Q: A phenylalanine on a target loop, with a binder helix nestled against it, is the most striking feature of this site. The target is a bacterial IPT/TIG domain-containing protein, and its partner is a 63-residue minibinder.

The target sequence is: MQRYFGLILALLILGGCGSTADPLSSPPSVAIQSSPVIKRVSPTSGSTGETITIFGFGFSSEAAVNVITVGGTATTAQTYALVDPPTNGEVESLTFNVPSGASTGASGIFVTVFELTSNADIQFTVNP

The starting binder is: QPPPPIGSPAYRRQQRRNDREHVVIYQRLLAELNASGDTSPEAERLRRLYREFIEKTRALLRQ

Folding the sequences together gives this model.
Amino acid sequence: MQRYFGLILALLILGGCGSTADPLSSPPSVAIQSSPVIKRVSPTSGSTGETITIFGFGFSSEAAVNVITVGGTATTAQTYALVDPPTNGEVESLTFNVPSGASTGASGIFVTVFELTSNADIQFTVNP
Amino acid sequence: QPPPPIGSPAYRRQQRRNDREHVVIYQRLLAELNASGDTSPEAERLRRLYREFIEKTRALLRQ
């Protein structure tokens, strides 16, 4: 499990665990590198109804296409915007309202754009 | 508006439109960054990110 967390960084580079010993043989047929990527969430906690901003890249410019899963509950983004100036891979932003069905506590937040799902290593805490 | 059913023709049309719009957006961002003349390490990371995203999104559009 701890090696699994260390390989999240490798996922951003080669999309996997340290099993990249044979990187030139045959990459996955699915080009996951066009997948949405979450770099940061702000604020890092919130209650039902609060507006949260996600920063990253590879989102959809049509806000409602972006499905955010938070606390085990899916919701669509309310707004889409370009980050100005972009930094640290924070090129695009989405806002969403914490959905009423979200389980309290800390969990990985992720975004699905069509059939592509983001990293889930960014934590968000749903407050009671 | 609810998204069309996954795998439907409307779903695929929306997906392709989204991908085309994203290529245009990222091409513009790359052009602006190049025009700025910024050679900082952050700018170079952004150029790589923009180019990689454009390349991969174009590959999806060819499918």

How do they fit together?

A: Every structure and binding outcome here comes from computational prediction, not measurement. That phenylalanine is target F114, contacted by Y11, Q14, Q15 and N18 of the binder's first helix. Further along, binder H22 and Y26 hydrogen-bond to target E92 and the backbone at G58 and F59. The second helix lies against target Q33, S34, F57, P86 and V91.

Q: Binder I25, in the first helix, rests against target L82. How would I25R change engagement with the target?

A: It is predicted to strengthen engagement, and becomes the baseline, the design that subsequent candidates are built on and compared with. R25 forms a salt bridge with target E92, while binder H22 loses its hydrogen bond there. Pairing with that carboxylate is probably worth more than the hydrophobic contact given up.

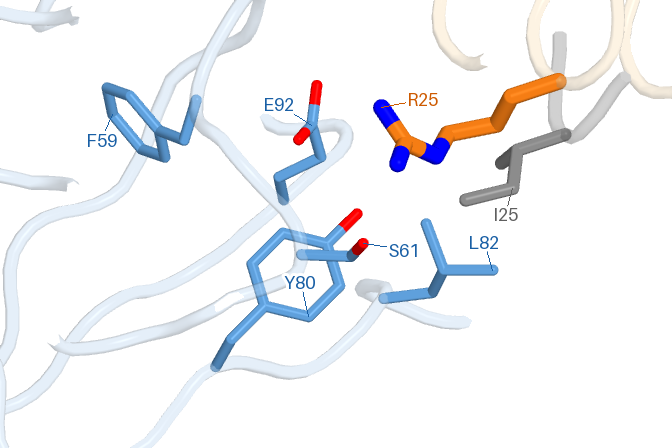
I25R, with the old side chain in gray, the new one in orange, and target F59, S61, Y80, L82 and E92 in blue. Only one of the repeated predictions is pictured each time, with dashes for its possible hydrogen bonds; some don't hold up in repeat predictions, and the text doesn't count them.

Q: Binder Q15 touches target F114, binder K56 touches target Q33 and S34, and binder R48 has no steady partner. Should Q15N/R48E/K56Q bind worse than the baseline?

A: Yes, it is predicted to bind far worse, and is dropped. No reliable bound arrangement emerges, so contacts cannot show which substitution is responsible.

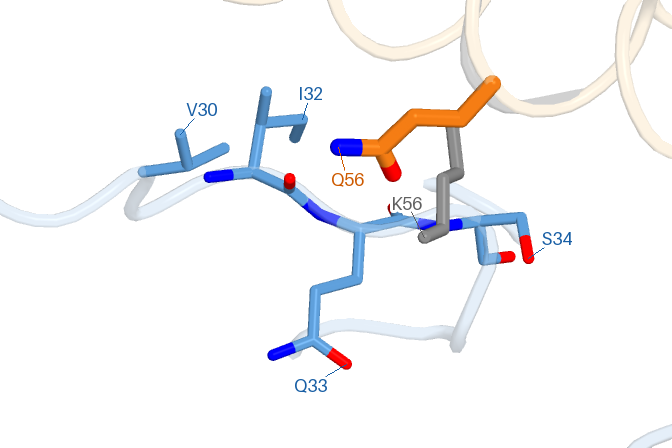
K56Q, overlaid on the earlier pose, near target V30, I32, Q33 and S34.

Q: Q15T/L29Y changes the same glutamine and a first-helix leucine that grazes target V91. What is the impact on the bound state?

A: The modelled bound state is destabilised, so the baseline stays. The binder's placement is uncertain, which leaves the cause open.

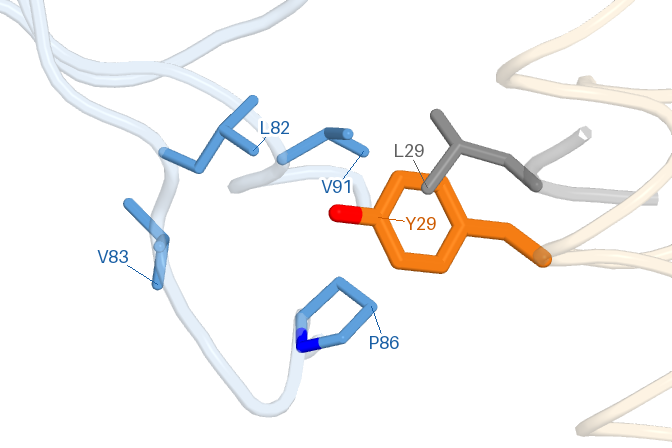
L29Y beside target L82, V83, P86 and V91.

Q: R25A/K56H replaces the arginine paired with target E92 and the lysine against target Q33 and S34. How does engagement change?

A: Predicted engagement weakens greatly, and neither substitution is kept. There is no dependable pose. Alanine cannot form the salt bridge, a plausible cost, though K56H may contribute.

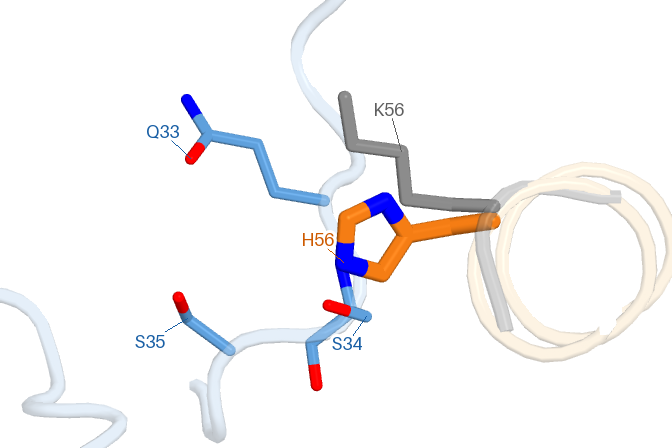
K56H, overlaid on the earlier pose, near target Q33, S34 and S35.

Q: Binder Y11 lies against target F114 and E115, binder H22 contacts target G58 and the F59 backbone, and binder L46 meets target P86. Should Y11F/H22Q/L46I bind worse?

A: Yes, far worse by prediction, so the baseline holds. Each substitution looks mild, but together they leave no convincing complex, and none can be singled out.

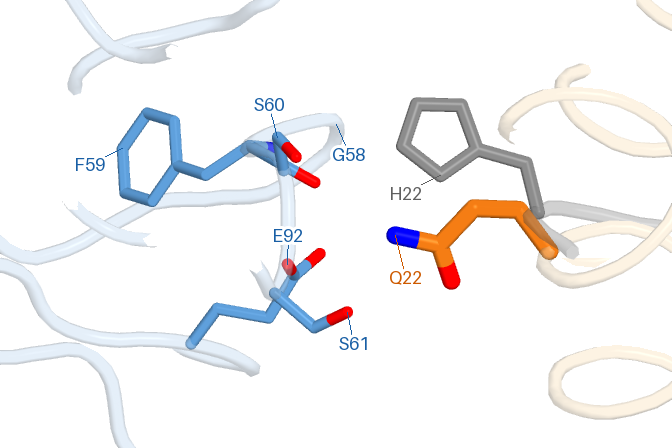
H22Q, overlaid on the earlier pose, near target G58, F59, S60 and E92.

Q: Neither P3, in the binder's opening loop, nor R45, in its second helix, makes steady contact. How would you characterise the bound state with P3I/R45D?

A: It is greatly stabilised in the prediction, and this becomes the baseline. I3 now rests on target V65, and binder R25 adds a hydrogen bond to the target's F59 backbone. The new hydrophobic contact may anchor the loop. D45 still has no partner, but its contribution cannot be separated out.

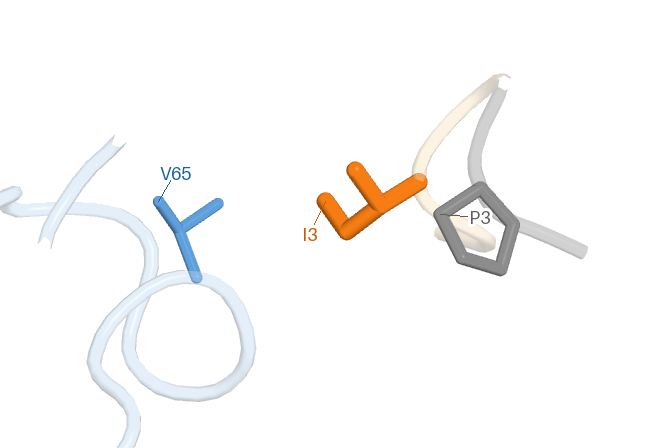
P3I beside target V65.

Q: Binder E21 only brushes target S61, while binder Y50, in the second helix, leans on target V91. What does E21H/Y50F do to engagement?

A: It sharply weakens predicted engagement and is set aside. H21 makes no lasting contact, and F50 still meets target V91. These contacts do not explain so large a loss.

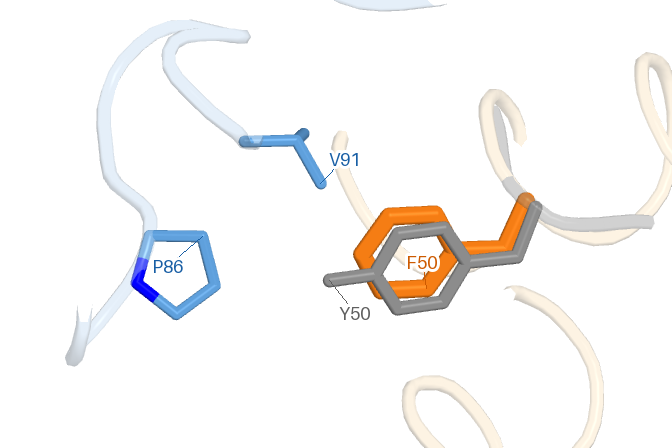
Y50F beside target P86 and V91.

Q: Binder loop residue I6 grazes target E115. Binder Q14 and Q15 both touch target F114, with Q15 hydrogen-bonding to its backbone. Should I6K/Q14A/Q15N bind worse than the baseline?

A: No, it is expected to bind better, and all three are carried forward. K6 forms a salt bridge with target E115, which also gains a hydrogen bond from binder Y11. The smaller A14 and N15 still touch F114, without the backbone bond. The charge pair may drive the gain, though it is not tested alone.

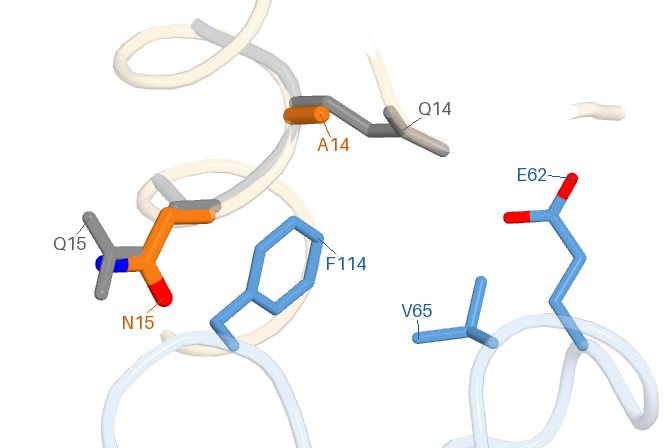
Q14A and Q15N near target E62, V65 and F114.

Q: Binder R25 now bonds to target E92, Y80 and the F59 backbone. Its neighbour Y26 touches target F57 and V91 and hydrogen-bonds to E92 and the G58 backbone. How does R25K/Y26S affect the bound state?

A: The computed bound state is severely destabilised, with no trustworthy pose, and the baseline stands. Lysine keeps the charge but lacks arginine's spread of hydrogen-bond donors, and serine lacks tyrosine's reach. Either could break this network.

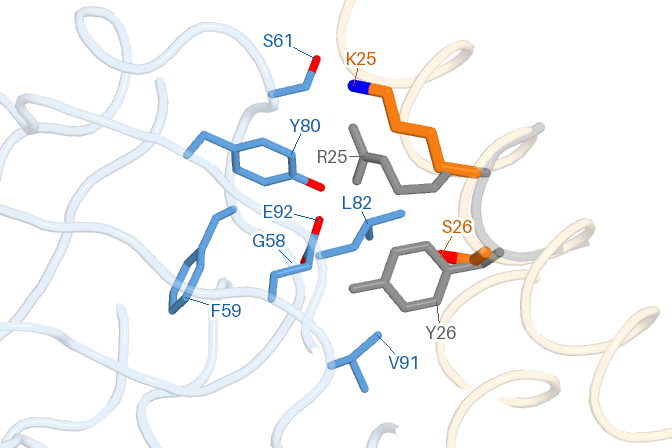
R25K/Y26S, overlaid on the earlier pose, near target G58, F59, Y80, V91 and E92.

Q: R25H/R28E changes that arginine along with binder R28, which skims target L82. How would engagement respond?

A: It is predicted to weaken greatly, so the candidate is dropped. H25 keeps a hydrogen bond to target Y80 and touches L82, but loses the links to E92 and F59, while binder E28 has no steady partner. Histidine, shorter and mostly neutral, probably cannot span the same groups, and the added acid may also hurt.

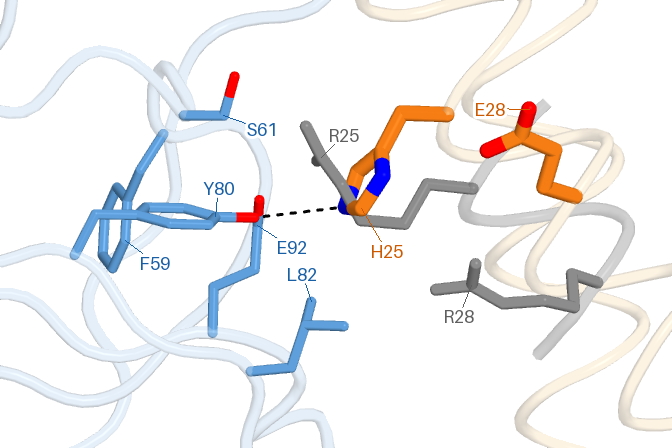
R25H/R28E near target F59, Y80, L82 and E92.

Q: R25Y/F53L replaces the same arginine and a second-helix ring lying against target S34, F57 and G58. Should it bind worse?

A: Yes, predicted binding is far worse, and the baseline is unchanged. The binder cannot be placed with confidence. Losing the charge pair, the broad aromatic surface or both could account for that.

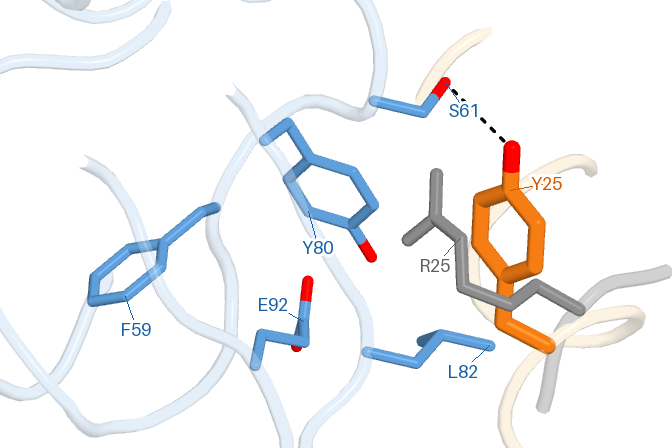
R25Y near target F59, Y80, L82 and E92.

Q: Binder N15 sits against target F114. What is the impact of N15L alone on the bound state?

A: The modelled state is destabilised, so asparagine stays. L15 still touches F114, but binder Y11 loses its hydrogen bond to target E115, and binder K56 loses contact with target Q33. Extra hydrophobicity beside an aromatic ring apparently guarantees no gain.

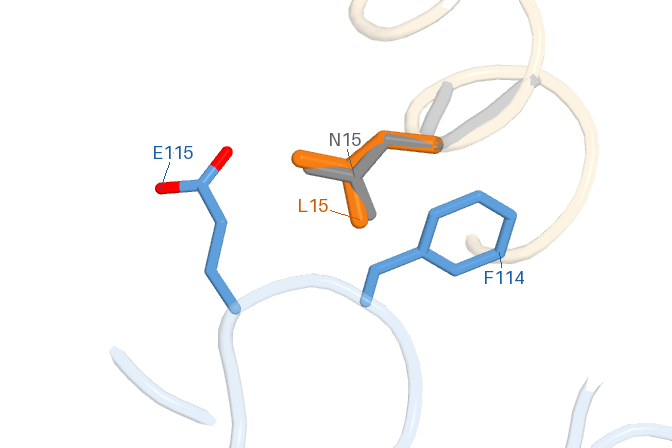
N15L near target F114 and E115, with the old binder overlaid on the new pose.

Q: N15Y/Y50L changes that asparagine and the binder tyrosine on target V91. How does engagement change?

A: Predicted engagement is about the same, and the baseline is retained. Y15 spreads across target F114, E115 and L116, whereas binder L50 loses contact with target V91. A gain at one position may offset a loss at the other.

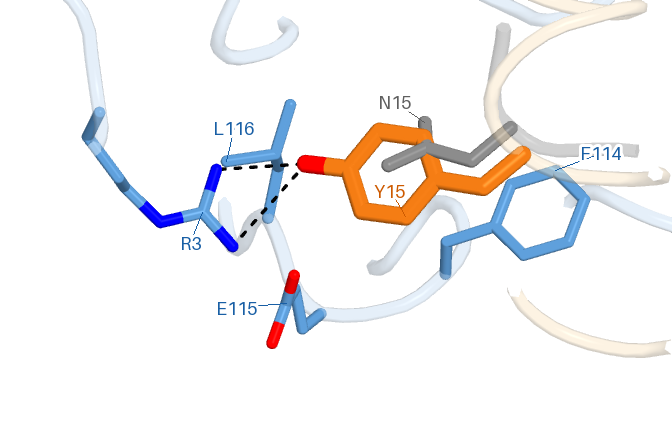
N15Y near target R3, F114, E115 and L116.

Q: Binder R17 has no steady contact in the baseline. Should R17K/Y50R, which also replaces the tyrosine on target V91, bind worse?

A: Yes, it is expected to bind far worse and is not kept. No credible pose results. A charged group may suit the hydrophobic valine poorly, although R17K cannot be cleared.

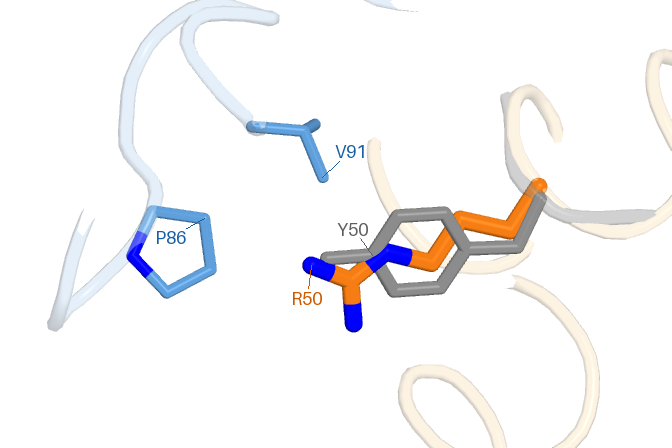
Y50R, overlaid on the earlier pose, near target P86 and V91.

Q: Binder Q1 just reaches target A64, and binder R25 links target F59, Y80 and E92. What does Q1W/R25L do to the bound state?

A: It destabilises the predicted complex, so the baseline holds. W1 settles against target E62 and V65, and L25 against target L82. These new contacts seem not to repay the loss of arginine's polar bonds.

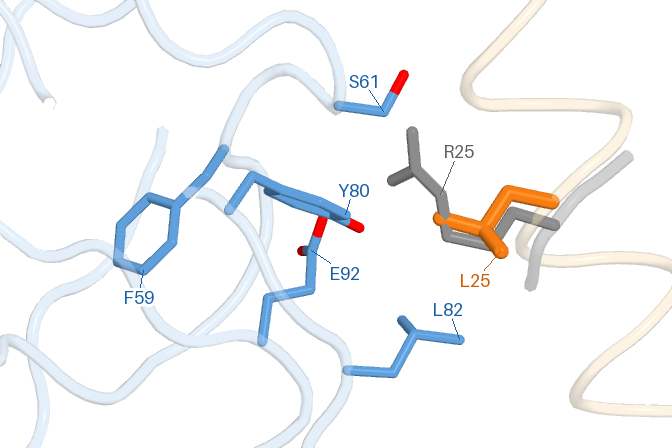
R25L near target F59, Y80, L82 and E92.

Q: Binder H22 touches target G58 and hydrogen-bonds to the F59 backbone, while binder K56 lies along target Q33 and S34. How would H22S/K56Q change engagement?

A: It strengthens computed engagement and becomes the baseline. S22 only brushes target F59, Q56 keeps the lysine's partners, and binder L29 regains target L82. A smaller residue at 22 may ease crowding near binder R25, but the contacts give no clear explanation. With Q15N and K56Q now both accepted, R48E looks suspect in their earlier combination, though the background differs.

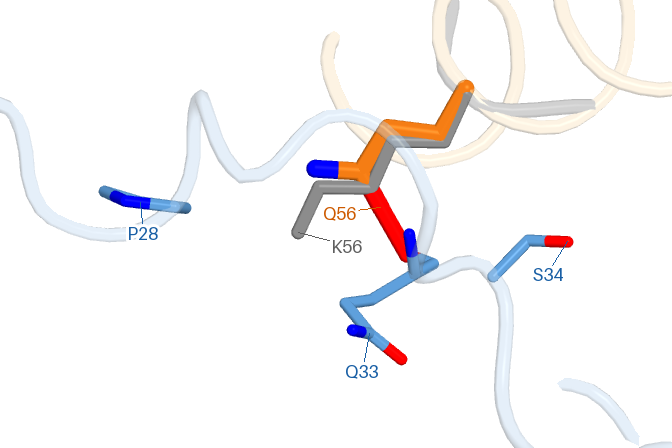
K56Q near target P28, Q33 and S34, with the old binder overlaid on the new pose.

Q: Binder E21 now lacks a steady partner, and binder L29 touches target L82. Should E21N/L29Y bind worse than the baseline?

A: No, predicted binding is about the same, and the baseline stays. N21 remains unengaged, while Y29 hydrogen-bonds to target Y80 and touches L82 and V91. Added contacts need not bring a net benefit.

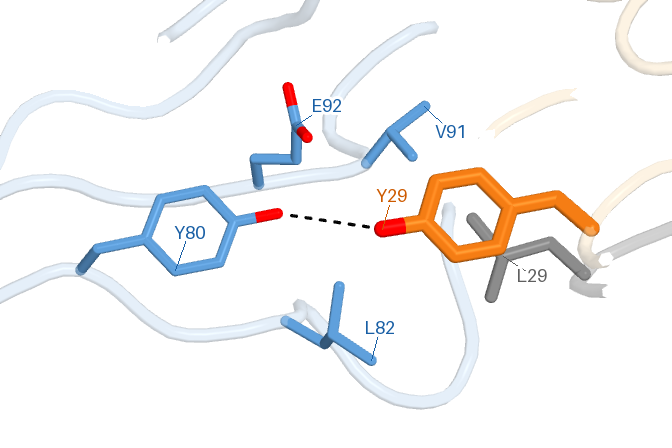
L29Y near target Y80, L82, V91 and E92.

Q: Binder A14, L46 and L49 rest on target F114, P86 and F57, respectively. How would you characterise the bound state with A14S/L46A/L49Y?

A: It is strongly destabilised in the prediction, and the candidate is dropped. The binder adopts a different pose, with S14 bonding to the backbone of target L24 and S26, A46 touching target F57, and Y49 bonding to target Q33 and the S34 backbone. Shrinking one leucine while enlarging the other may spoil the second helix's fit.

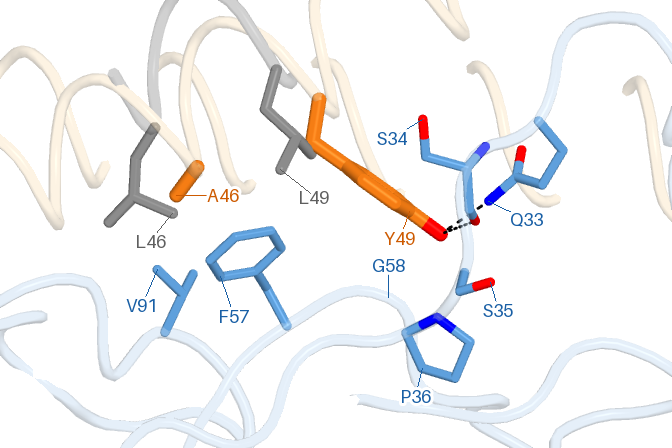
L46A and L49Y near target Q33, S34, F57 and G58, with the old binder overlaid on the new pose.

Q: Binder I3 touches target V65 and F114, binder R25 links target F59, Y80 and E92, and binder T57 hydrogen-bonds to target S34. What does I3P/R25L/T57D do to engagement?

A: Predicted engagement weakens greatly, and none is kept. No reliable pose remains, perhaps because separate parts of the interface are disturbed at once.

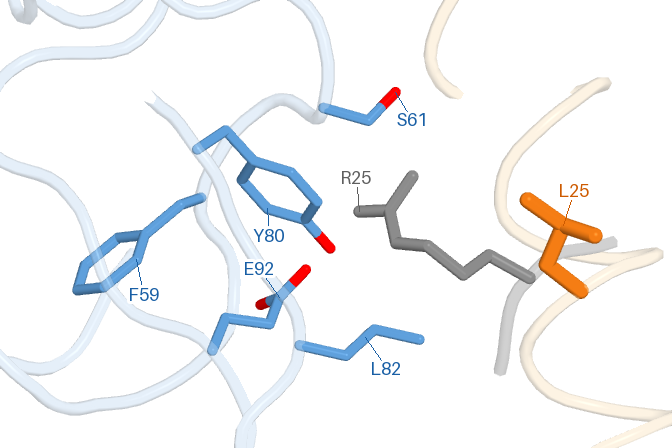
R25L, overlaid on the earlier pose, near target F59, Y80, L82 and E92.

Q: Which design comes out best overall?

A: The baseline carrying P3I/I6K/Q14A/Q15N/H22S/I25R/R45D/K56Q. It has a confidently modelled interface and is predicted to bind far better than the start.

Its sequence is: QPIPPKGSPAYRRANRRNDRESVVRYQRLLAELNASGDTSPEAEDLRRLYREFIEQTRALLRQ

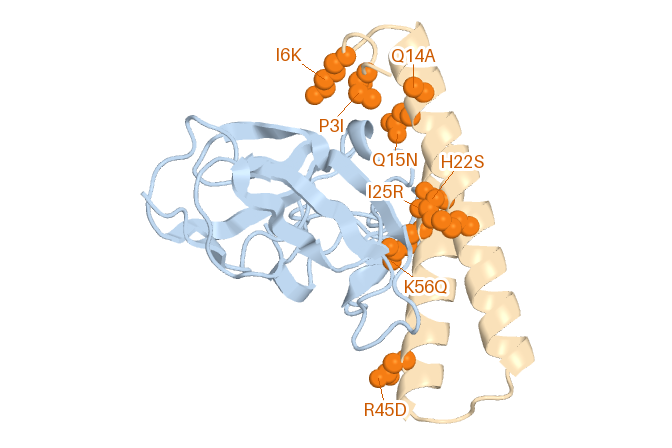
The final complex, with the target in pale blue, the binder in pale orange and side chains that differ from the start as orange spheres.

Q: What does this target want from a binder?

A: At the centre, the predictions favour arginine at binder position 25, joining target E92, Y80 and the F59 backbone, beside a tyrosine at 26 that bonds to target E92 and the G58 backbone. Every candidate replacing that arginine fares worse, although each carries other substitutions too.

Around target F114, they favour a hydrophobic binder I3 reaching target V65, a positive K6 and hydrogen-bonding Y11 facing target E115, and compact A14 and N15 against the ring alongside N18. On the second helix, they favour keeping L46, L49, Y50 and F53 over target P86, F57, V91 and G58, with polar Q56 and T57 near target S34. Serine suffices at binder position 22.

The predictions disfavour leucine at binder position 15, and combinations that replace the central arginine, put a charge at 50 or reshape the second helix's hydrophobic face. Since most substitutions come in groups, these preferences are firmer for the combinations than for any one member.